# An antibody Fv against Pseudomonas BamE

A helical lysine projects from one side of this site, with a glutamate next to it and a run of β-strands nearby. The target is BamE, a subunit of the Pseudomonas β-barrel assembly machine. All structures and binding outcomes here were predicted by computer, and none was measured.

Target sequence: MIKQSLAFAALLATLGGCATNPENPVDYVTYRHEPLVEQVKIGMTKEQALALGGPASSEMGRTVYPGSCNNYVLNHDGKEQPYYVAFDANDRVQDKGFLTCKEMETNERTKNKL

Starting Fv: VH: QVQLQESGPGLVKPSETLSLTCTVSGGSVLSEGYHWGWIRQPPGKGLEWIGSIDDDREIFYNPSLKSRVTISVDTSKNQFSLKMNSMTAADTAVYYCARQRSYYDPISRSYLGNEIDYWGQGTLVTVSS VL: QSALTQPPSVSGAPGQRVAISCTGSSANVVLSNYVHWYQQLPRTAPKLLIYGSSNRPSGVPDRFSGSQSGTSASLVITGLQPEDEADYFCQSIGRFSGSTVFGTGTKVTVL

Computed backbone of the complex, before any changes:
């Protein structure tokens, strides 16, 4: 939270064409009962995350940190929302949130100032 | 102009892995605004999308096939490839590679368009003992 | 759900008008997005005929037109000619952005 807020403000000042992608905090309420949101935890295996959330819509390799990222599209009463699950090099859940994998990668790249 | 050409075996034994390669000429694989994909058509039947890879190397799969499918790219050879394991007689089809016009819009968080502007000639793959 | 619904066949005499429908299977489907159409002549690969629901690529005759309304799209062939005898497929985005789904296909017969 604090780190995300500081990075957001600083990145807007330094990057003319590459704004960071904030999550919408309301999504944590709207999608709170989704298995990916409620039950997938940091440190779970990829197999456990797939068992809870089903097959991903798409996947990609990570570029800032080693590992992979799965994209999902959550649906609550017809409202669709992207959700990512990022894995480390050992296929363990390392991060997740209400963004696409591409948006998460942009945020990681910008935060690391590559 | 852009041309796509499938290559690979025409005959695969049941339970084995199909491996197909698409060679692109007249353009570059992973060029911006395009997806590179695989489609199949069982004899006398309709078209089924298998999966595709975008210009950022994000891979999209037909959910019904995802467990058996791997798509990869070799930019040094200007090629992309399909592997499909656990083949059965139901997988007998003409397999096409394709270039798909699709642009990711970060504002809408979605892809604009998905029309296929170039198809390969197709290669028949028969699954038989 | 895995395919868009099209009539299996339509027919017409030379000079007549035929129409091919393409419909999604449910409210969570597909036709909130543009629809594309392909012509497949016998023993050939499909060819892009209409994109973005109504646009013709260069080289496609103006007797082919596309439209979209609600959860349905339509391909219309006016002035039907013998060379139009082919299979026609619609296509749109599938269950998620970046995916693809095809229609079940329609055989057009010229009488």
């Amino acid at each position: 939270m604090i780190k995300q807020s500081l990075a957001f403000a600083a990145l807007l000042a330094t990057l003319g064409g590459c704004a960071t992608n904030p999550e919408n905090p309301v999504d944590y309420v709207t999608y709170r009962h989704e298995p990916l949101v409620e039950q997938v935890k940091i440190g779970m295996t990829k197999e456990q995350a797939l068992a809870l959330g089903g097959p991903a819509s798409s996947e990609m390799g990570r570029t800032v940190y080693p590992g992979s990222c799965n994209n999902y599209v959550l649906n609550h009463d017809g409202k669709e929302q992207p959700y990512y699950v990022a894995f480390d090099a050992n296929d363990r859940v390392q991060d997740k949130g209400f963004l696409t994998c591409k948006e998460m990668e942009t945020n990681e790249r910008t935060k690391n100032k590559l | 102009q852009v041309q796509l050409q499938e290559s690979g075996p025409g005959l695969v034994k049941p339970s084995e892995t199909l491996s197909l390669t698409c060679t692109v000429s007249g353009g570059s694989v992973l060029s911006e605004g395009y997806h590179w994909g695989w489609i199949r058509q069982p004899p006398g039947k309709g078209l089924e999308w298998i999966g595709s890879i975008d210009d950022d190397r994000e891979i999209f799969y037909n959910p019904s096939l995802k467990s058996r499918v791997t798509i990869s790219v070799d930019t040094s050879k200007n090629q992309f490839s399909l592997k499909m394991n656990s083949m059965t007689a139901a997988d007998t089809a003409v397999y096409y590679c394709a270039r798909q016009r699709s642009y990711y819009d970060p504002i809408s968080r979605s892809y604009l368009g998905n029309e296929i502007d170039y198809w390969g000639q197709g290669t028949l793959v028969t699954v038989s003992s | 759900q895995s395919a868009l619904t099209q009539p299996p066949s339509v027919s017409g005499a030379p000079g007549q008008r035929v129409a091919i429908s393409c419909t999604g299977s449910s409210a969570n489907v597909v036709l909130s997005n543009y629809v594309h159409w392909y012509q497949q002549l016998p023993r050939t690969a499909p060819k892009l005929l209409i994109y973005g629901s109504s646009n013709r690529p260069s080289g496609v005759p103006d007797r082919f037109s596309g439209s979209q309304s609600g959860t349905s799209a339509s391909l219309v062939i006016t002035g039907l000619q013998p060379e139009d005898e082919a299979d026609y497929f619609c296509q749109s985005i599938g269950r998620f952005s970046g995916s693809t789904v095809f229609g079940t296909g329609t055989k057009v017969t010229v009488l």

HC and LC mark the antibody's heavy and light chains, each numbered sequentially, and unmarked residues in contacts are the target's. At the start, HC Asp54, Asp56 and Glu58 of CDR-H2 formed salt bridges with Lys102, while HC Ile59 paired backbone to backbone with Glu59. HC Arg109 of CDR-H3 bridged to Glu103, and LC Phe96 of CDR-L3 rested against Ser57.

## Mutant 1

This mutant combined HC aspartate 56 to isoleucine, phenylalanine 60 to alanine, tyrosine 104 to serine and arginine 109 to tyrosine. Its predicted binding trailed far behind the starting design's, with no reliable pose. The mutations removed charged partners for Lys102 and Glu103, along with rings that had lain against Ser58 and Lys102. Any of those losses could have mattered.

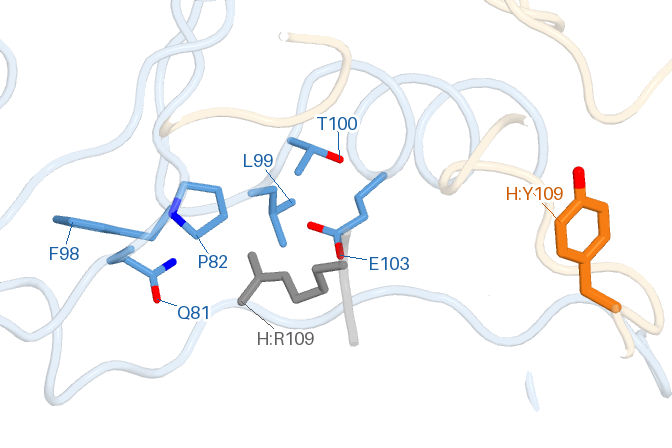
HC arginine 109 to tyrosine is overlaid on the earlier pose near Pro82 and Glu103, with the old side chain gray, the new one orange and target residues blue. Here and below, any dashes link polar atoms that lie close in one sampled model; some don't hold up in repeat predictions, and the text doesn't count them.

## Mutant 2

Taken together, HC aspartate 54 to tyrosine, aspartate 56 to glycine and glutamate 58 to isoleucine, with LC phenylalanine 96 to lysine, appeared to disfavor predicted binding strongly. The model could not place the Fv with confidence. Stripping the carboxylates from around Lys102 was a plausible cause, especially as isoleucine could not reproduce HC Glu58's hydrogen bonds to Ser58 and Asn71.

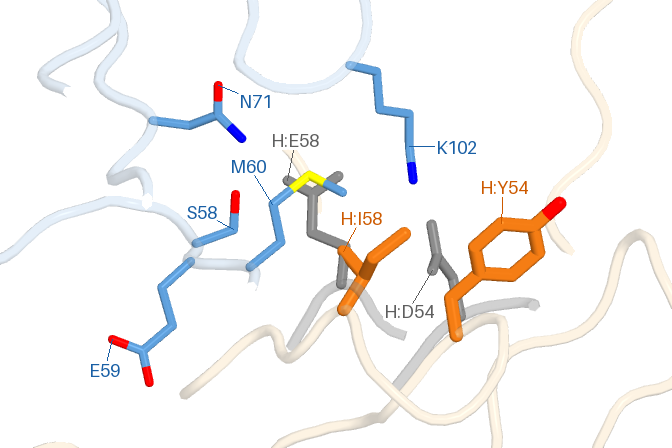
HC glutamate 58 to isoleucine and aspartate 54 to tyrosine are overlaid on the earlier pose near Ser58, Asn71 and Lys102.

## Mutant 3

For HC histidine 35 to aspartate with LC phenylalanine 96 to glycine, the prediction was that binding went up. HC position 35, in CDR-H1, made no consistent target contact either way. The LC ring left Ser57, and the glycine only grazed Val73.

The pose shifted. HC Tyr61 gained a backbone hydrogen bond with Ser57, and HC Tyr104 traded its packing on Lys102 for a hydrogen bond to Glu103, while HC Arg109 lost its packing there. Removing the ring may have let the Fv resettle, but the two mutations were not separated. Both were carried forward.

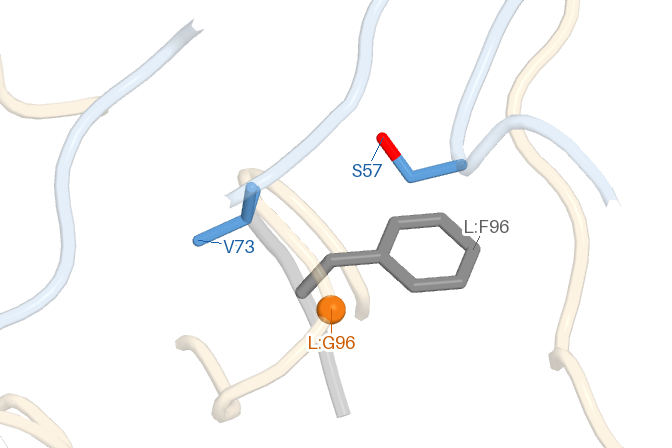
LC phenylalanine 96 to glycine is shown with Ser57 and Val73.

## Mutant 4

When HC isoleucine 59 to phenylalanine and phenylalanine 60 to tyrosine were introduced, the computed verdict for binding was severe impairment. These positions had supplied the backbone pairing with Glu59 and the packing against Ser58. No dependable pose remained to show whether the new ring or the added hydroxyl had disturbed that fit.

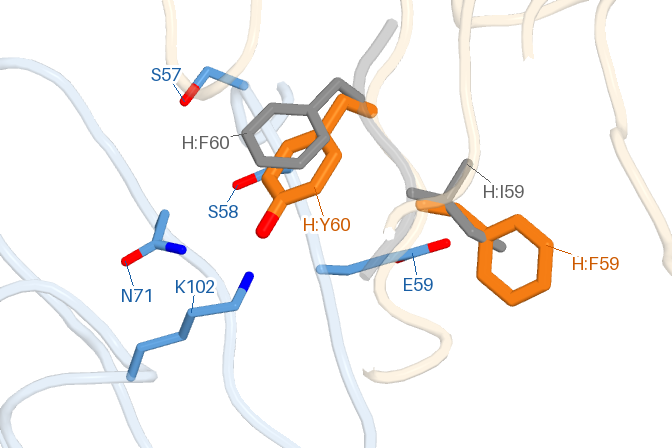
HC phenylalanine 60 to tyrosine and isoleucine 59 to phenylalanine are overlaid on the earlier pose beside Ser57, Ser58 and Glu59.

## Mutant 5

Here HC aspartate 56 to serine and isoleucine 59 to tyrosine came with LC valine 30 to glutamate and serine 99 to histidine. Predicted binding far surpassed that of the best design so far.

LC Ser99 had lacked a regular partner, but the histidine lay against Ser57 and hydrogen-bonded to its backbone. An imidazole suits an exposed strand, offering both a flat face and a polar edge. HC Tyr59 kept the backbone pairing with Glu59. HC Asp56 had by now been merely packing against Lys102, so the serine's fainter touch sacrificed no salt bridge. LC position 30, in CDR-L1, stayed out of steady contact.

The pose moved again, and HC Tyr61 lost its bonds to Ser57 and Glu59. The histidine was the most visible gain, although it was not tested alone. All four mutations were kept.

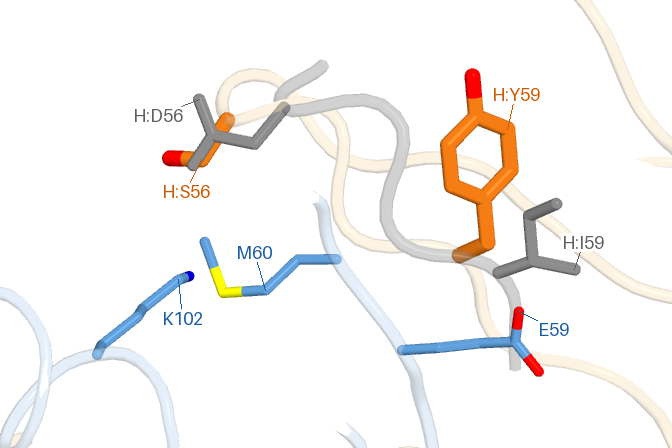
HC isoleucine 59 to tyrosine and aspartate 56 to serine are shown with Glu59, Met60 and Lys102.

## Mutant 6

Taken on its own, LC glycine 94 to leucine appeared highly unfavorable to predicted binding. Neither residue engaged the target consistently, and HC Arg109 even regained its packing on Glu103, so the contacts did not explain the drop. CDR-L3 may have needed glycine's compactness or backbone freedom here.

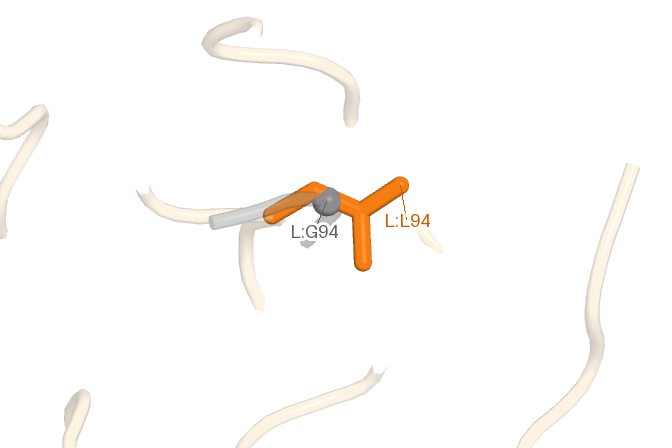
LC glycine 94 to leucine is shown, with no target residue close enough to draw.

## Mutant 7

For HC tyrosine 104 to phenylalanine with aspartate 105 to serine, the call was that modelled binding fell sharply. The pose became uncertain, although the tyrosine had only brushed Thr100 and the aspartate had no stable target partner. Such light contact explained little. The lost polar groups might instead have helped shape CDR-H3.

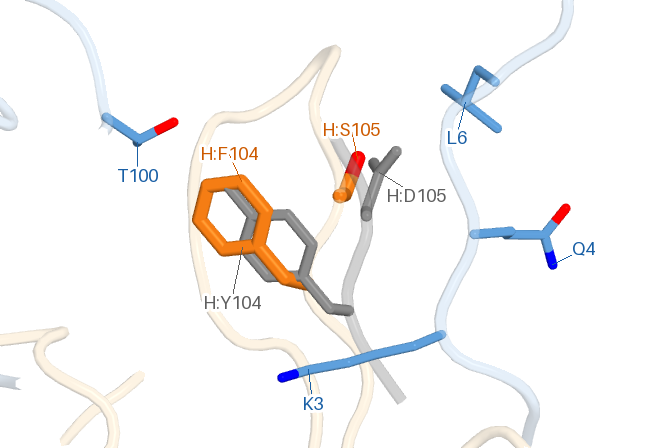
HC tyrosine 104 to phenylalanine and aspartate 105 to serine are shown with Lys3, Gln4, Leu6 and Thr100.

## Mutant 8

With HC arginine 57 to isoleucine, tyrosine 104 to arginine, proline 106 to phenylalanine and arginine 109 to asparagine, the predicted verdict was greatly impaired binding and no trustworthy pose. The first three positions had been marginal contacts. HC Arg109, however, had leaned on Pro82 and bridged to Glu103, and a short, neutral asparagine could hardly do both. That made it a suspect, though not an isolated one.

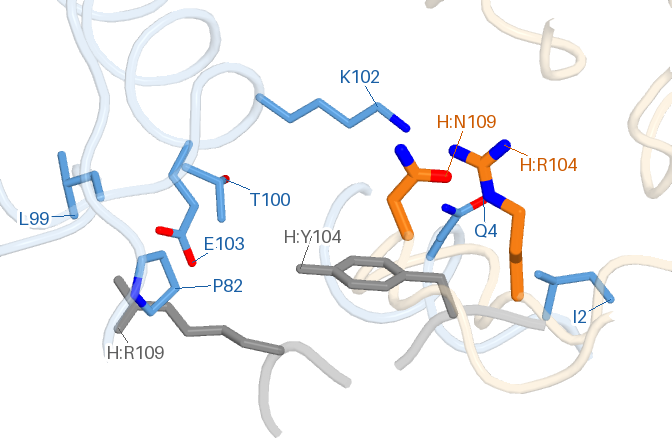
HC arginine 109 to asparagine and tyrosine 104 to arginine are overlaid on the earlier pose near Pro82, Thr100 and Glu103.

## Mutant 9

This mutant carried HC tryptophan 36 to phenylalanine and tyrosine 59 to isoleucine, plus LC glycine 96 to leucine and histidine 99 to serine. Its computed binding lagged far behind the best design so far, without a credible pose. Two mutations reversed parts of mutant 5, one removing the histidine that held Ser57. The leucine added bulk near Val73 and Glu80, and HC Trp36, not a steady contact, may have supported the fold. The effects could not be untangled.

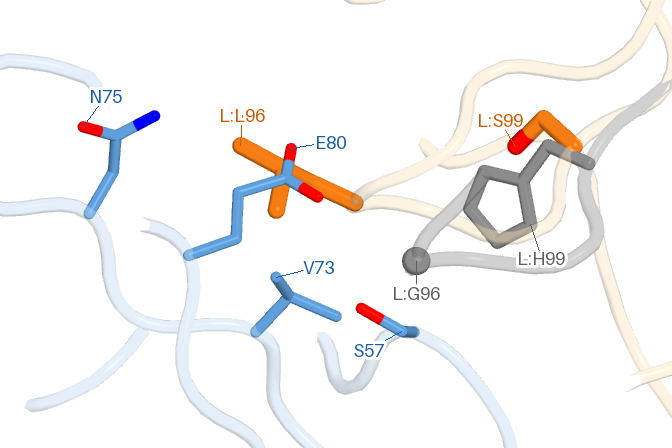
LC glycine 96 to leucine and histidine 99 to serine are overlaid on the earlier pose near Ser57, Val73 and Glu80.

## Mutant 10

By itself, HC tyrosine 59 to arginine appeared to disfavor binding heavily in the prediction, leaving the pose unresolved. A positive charge near Glu59 might look attractive, but this position had bound it through the backbone. Since isoleucine and tyrosine had each supported that pairing, the long, charged side chain perhaps unsettled the local structure.

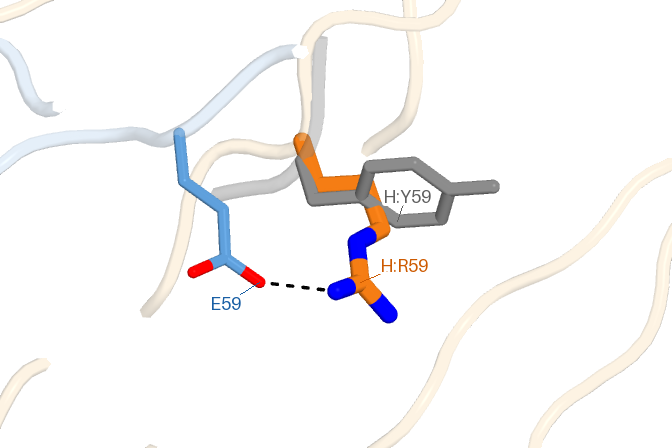
HC tyrosine 59 to arginine is shown beside Glu59.

## Mutant 11

For HC glycine 33 to phenylalanine with arginine 109 to proline, the computed call was a steep fall in binding. No convincing complex emerged. Proline removed the charge that had paired with Glu103 and would have constrained the CDR-H3 backbone. HC Gly33 had no lasting target contact, but a ring there might have distorted CDR-H1.

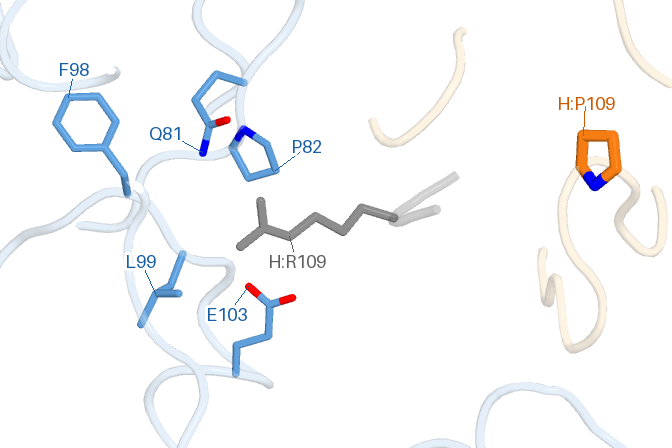
HC arginine 109 to proline is overlaid on the earlier pose near Pro82 and Glu103.

## Mutant 12

Introducing HC phenylalanine 60 to asparagine and proline 106 to glutamine brought a verdict of much weaker predicted binding, with an ill-defined pose. Asparagine lacked the broad face that had covered Ser58. The proline had only skimmed Glu103, though replacing it could also have loosened CDR-H3.

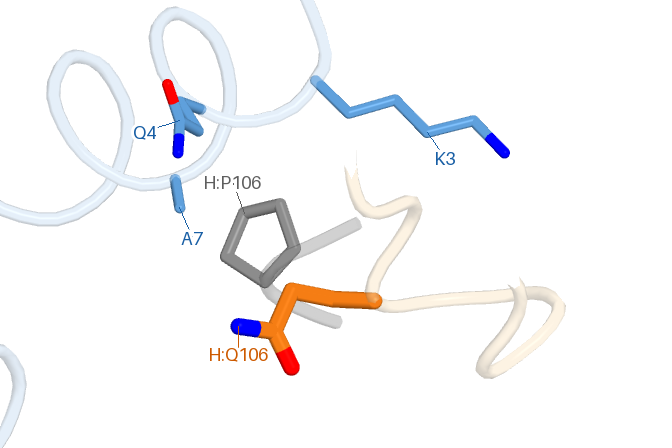
HC proline 106 to glutamine is overlaid on the earlier pose near Lys3, Gln4 and Ala7.

## Mutant 13

With HC glutamate 58 to valine and proline 106 to histidine, modelled binding fell far short of the best design so far, and the Fv found no settled position. The glutamate had hydrogen-bonded to Ser58 and Asn71, lain against Met60 and bridged to Lys102. Valine could supply none of those polar interactions, a likely cost, although the proline was lost too.

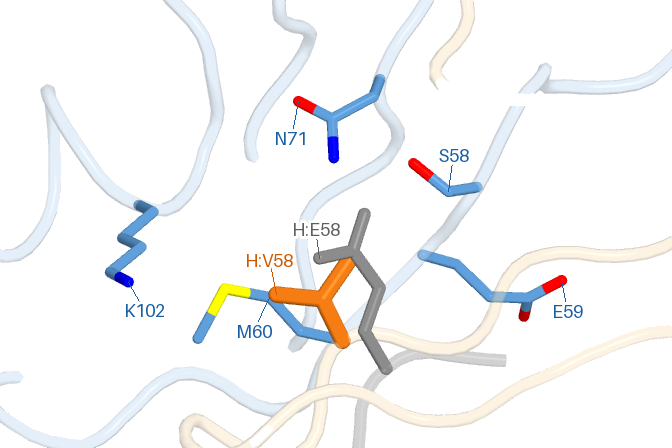
HC glutamate 58 to valine is shown with Ser58, Met60, Asn71 and Lys102.

## Mutant 14

As a set, HC tyrosine 59 to isoleucine, phenylalanine 60 to tyrosine, proline 106 to lysine and asparagine 114 to glutamate appeared very unfavorable to computed binding. The pose was again unreliable. As in mutant 4, both residues lying along Ser58 and Glu59 had changed. The two new charges in CDR-H3, at positions with little or no target contact, confounded the reading.

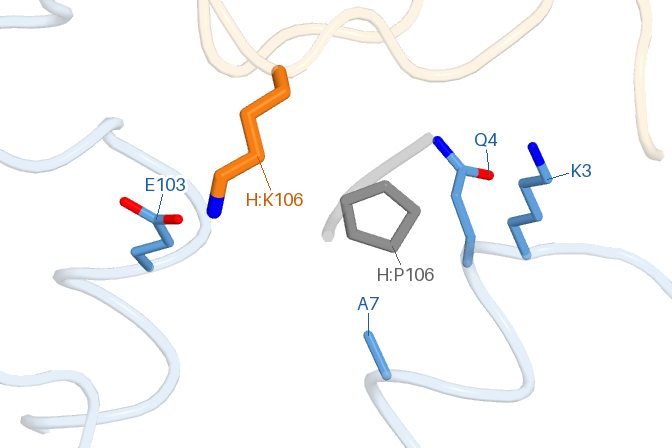
HC proline 106 to lysine is overlaid on the earlier pose near Lys3, Gln4 and Glu103.

## Mutant 15

For HC aspartate 54 to glutamine, serine 56 to alanine, tyrosine 61 to histidine and tyrosine 104 to valine, the prediction was that binding dropped greatly, with no secure pose. The last three had only glanced off Lys102, Ser57 and Thr100, respectively. The clearest loss was HC Asp54's salt bridge to Lys102, which a neutral amide could not replace, though the others may have contributed.

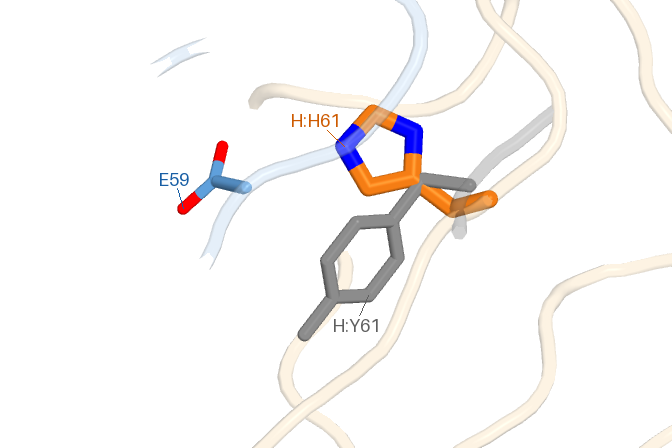
HC tyrosine 61 to histidine is overlaid on the earlier pose near Glu59.

## Mutant 16

When LC serine 97 to histidine was introduced, the predicted verdict was a large impairment of binding. The serine had lightly touched Ser57 and Val73, whereas the histidine pressed against Val73 and the pose shifted. The added bulk may have pushed the Fv into a poorer fit.

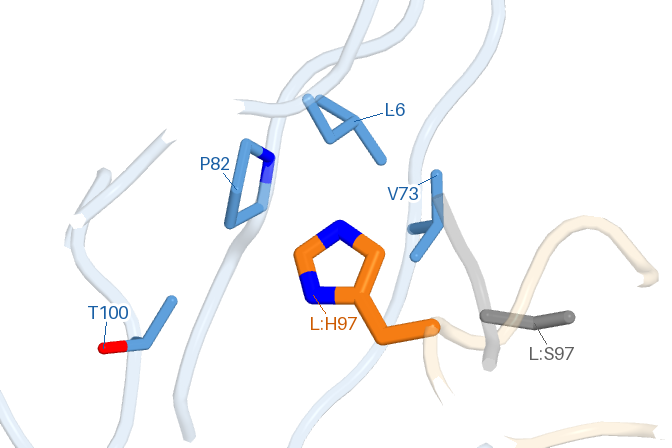
LC serine 97 to histidine is shown near Val73 and Pro82, with the earlier binder overlaid on the new pose.

## Mutant 17

Predicted binding by the LC glycine 96 to phenylalanine mutant exceeded that of the best design so far. Glycine had scarcely reached Val73 and Glu80, but the ring settled against both and against Pro82, and HC Arg109 regained its packing on Glu103. This restored the starting residue, which had originally lain on Ser57. With the pose shifted and LC His99 now at Ser57, the ring apparently found a better home on a largely nonpolar patch. The mutation was kept.

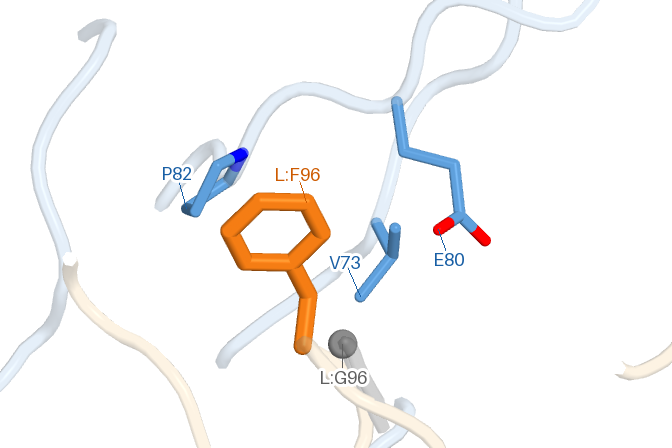
LC glycine 96 to phenylalanine is shown with Val73, Glu80 and Pro82.

## What this site wants from a binder

Mutant 17 was the best design overall, with a confidently modelled interface and far better predicted binding than the start. It retained HC Asp35, Ser56 and Tyr59, and LC Glu30 and His99.

Final Fv: VH: QVQLQESGPGLVKPSETLSLTCTVSGGSVLSEGYDWGWIRQPPGKGLEWIGSIDDSREYFYNPSLKSRVTISVDTSKNQFSLKMNSMTAADTAVYYCARQRSYYDPISRSYLGNEIDYWGQGTLVTVSS VL: QSALTQPPSVSGAPGQRVAISCTGSSANVELSNYVHWYQQLPRTAPKLLIYGSSNRPSGVPDRFSGSQSGTSASLVITGLQPEDEADYFCQSIGRFSGHTVFGTGTKVTVL

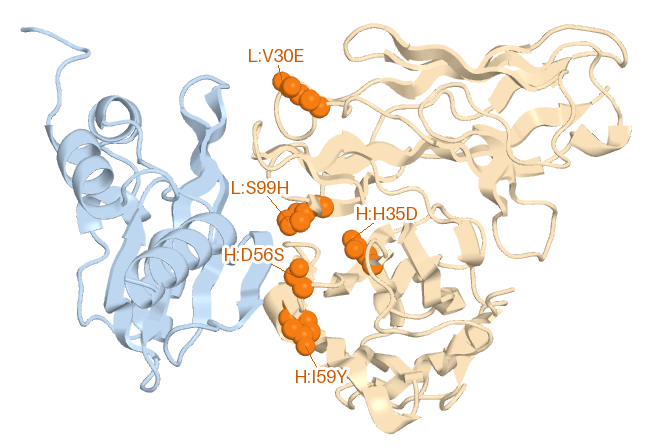
The final complex is shown with the target pale blue, the binder pale orange and side chains that differ from the start as orange spheres.

The predictions favored complementary charges: carboxylates at HC 54 and 58 for Lys102, with HC Glu58 also bonding to Ser58 and Asn71, and arginine at HC 109 for Glu103. Framework HC Lys66 paired with Glu59, and LC Arg95 with Glu80, although neither was varied.

Along the target's strands, they favored backbone pairing from HC Tyr59, phenylalanine at HC 60 against Ser58, and histidine at LC 99 against Ser57. In the final pose, the patch of Val73, Glu80 and Pro82 suited an aromatic ring at LC 96.

They most clearly disfavored leucine at LC 94, histidine at LC 97 and arginine at HC 59, each tested alone. Removing the charges at HC 54, 58 or 109, or replacing HC Phe60, Tyr104 or Pro106, also fared badly, but only ever in combination with other mutations.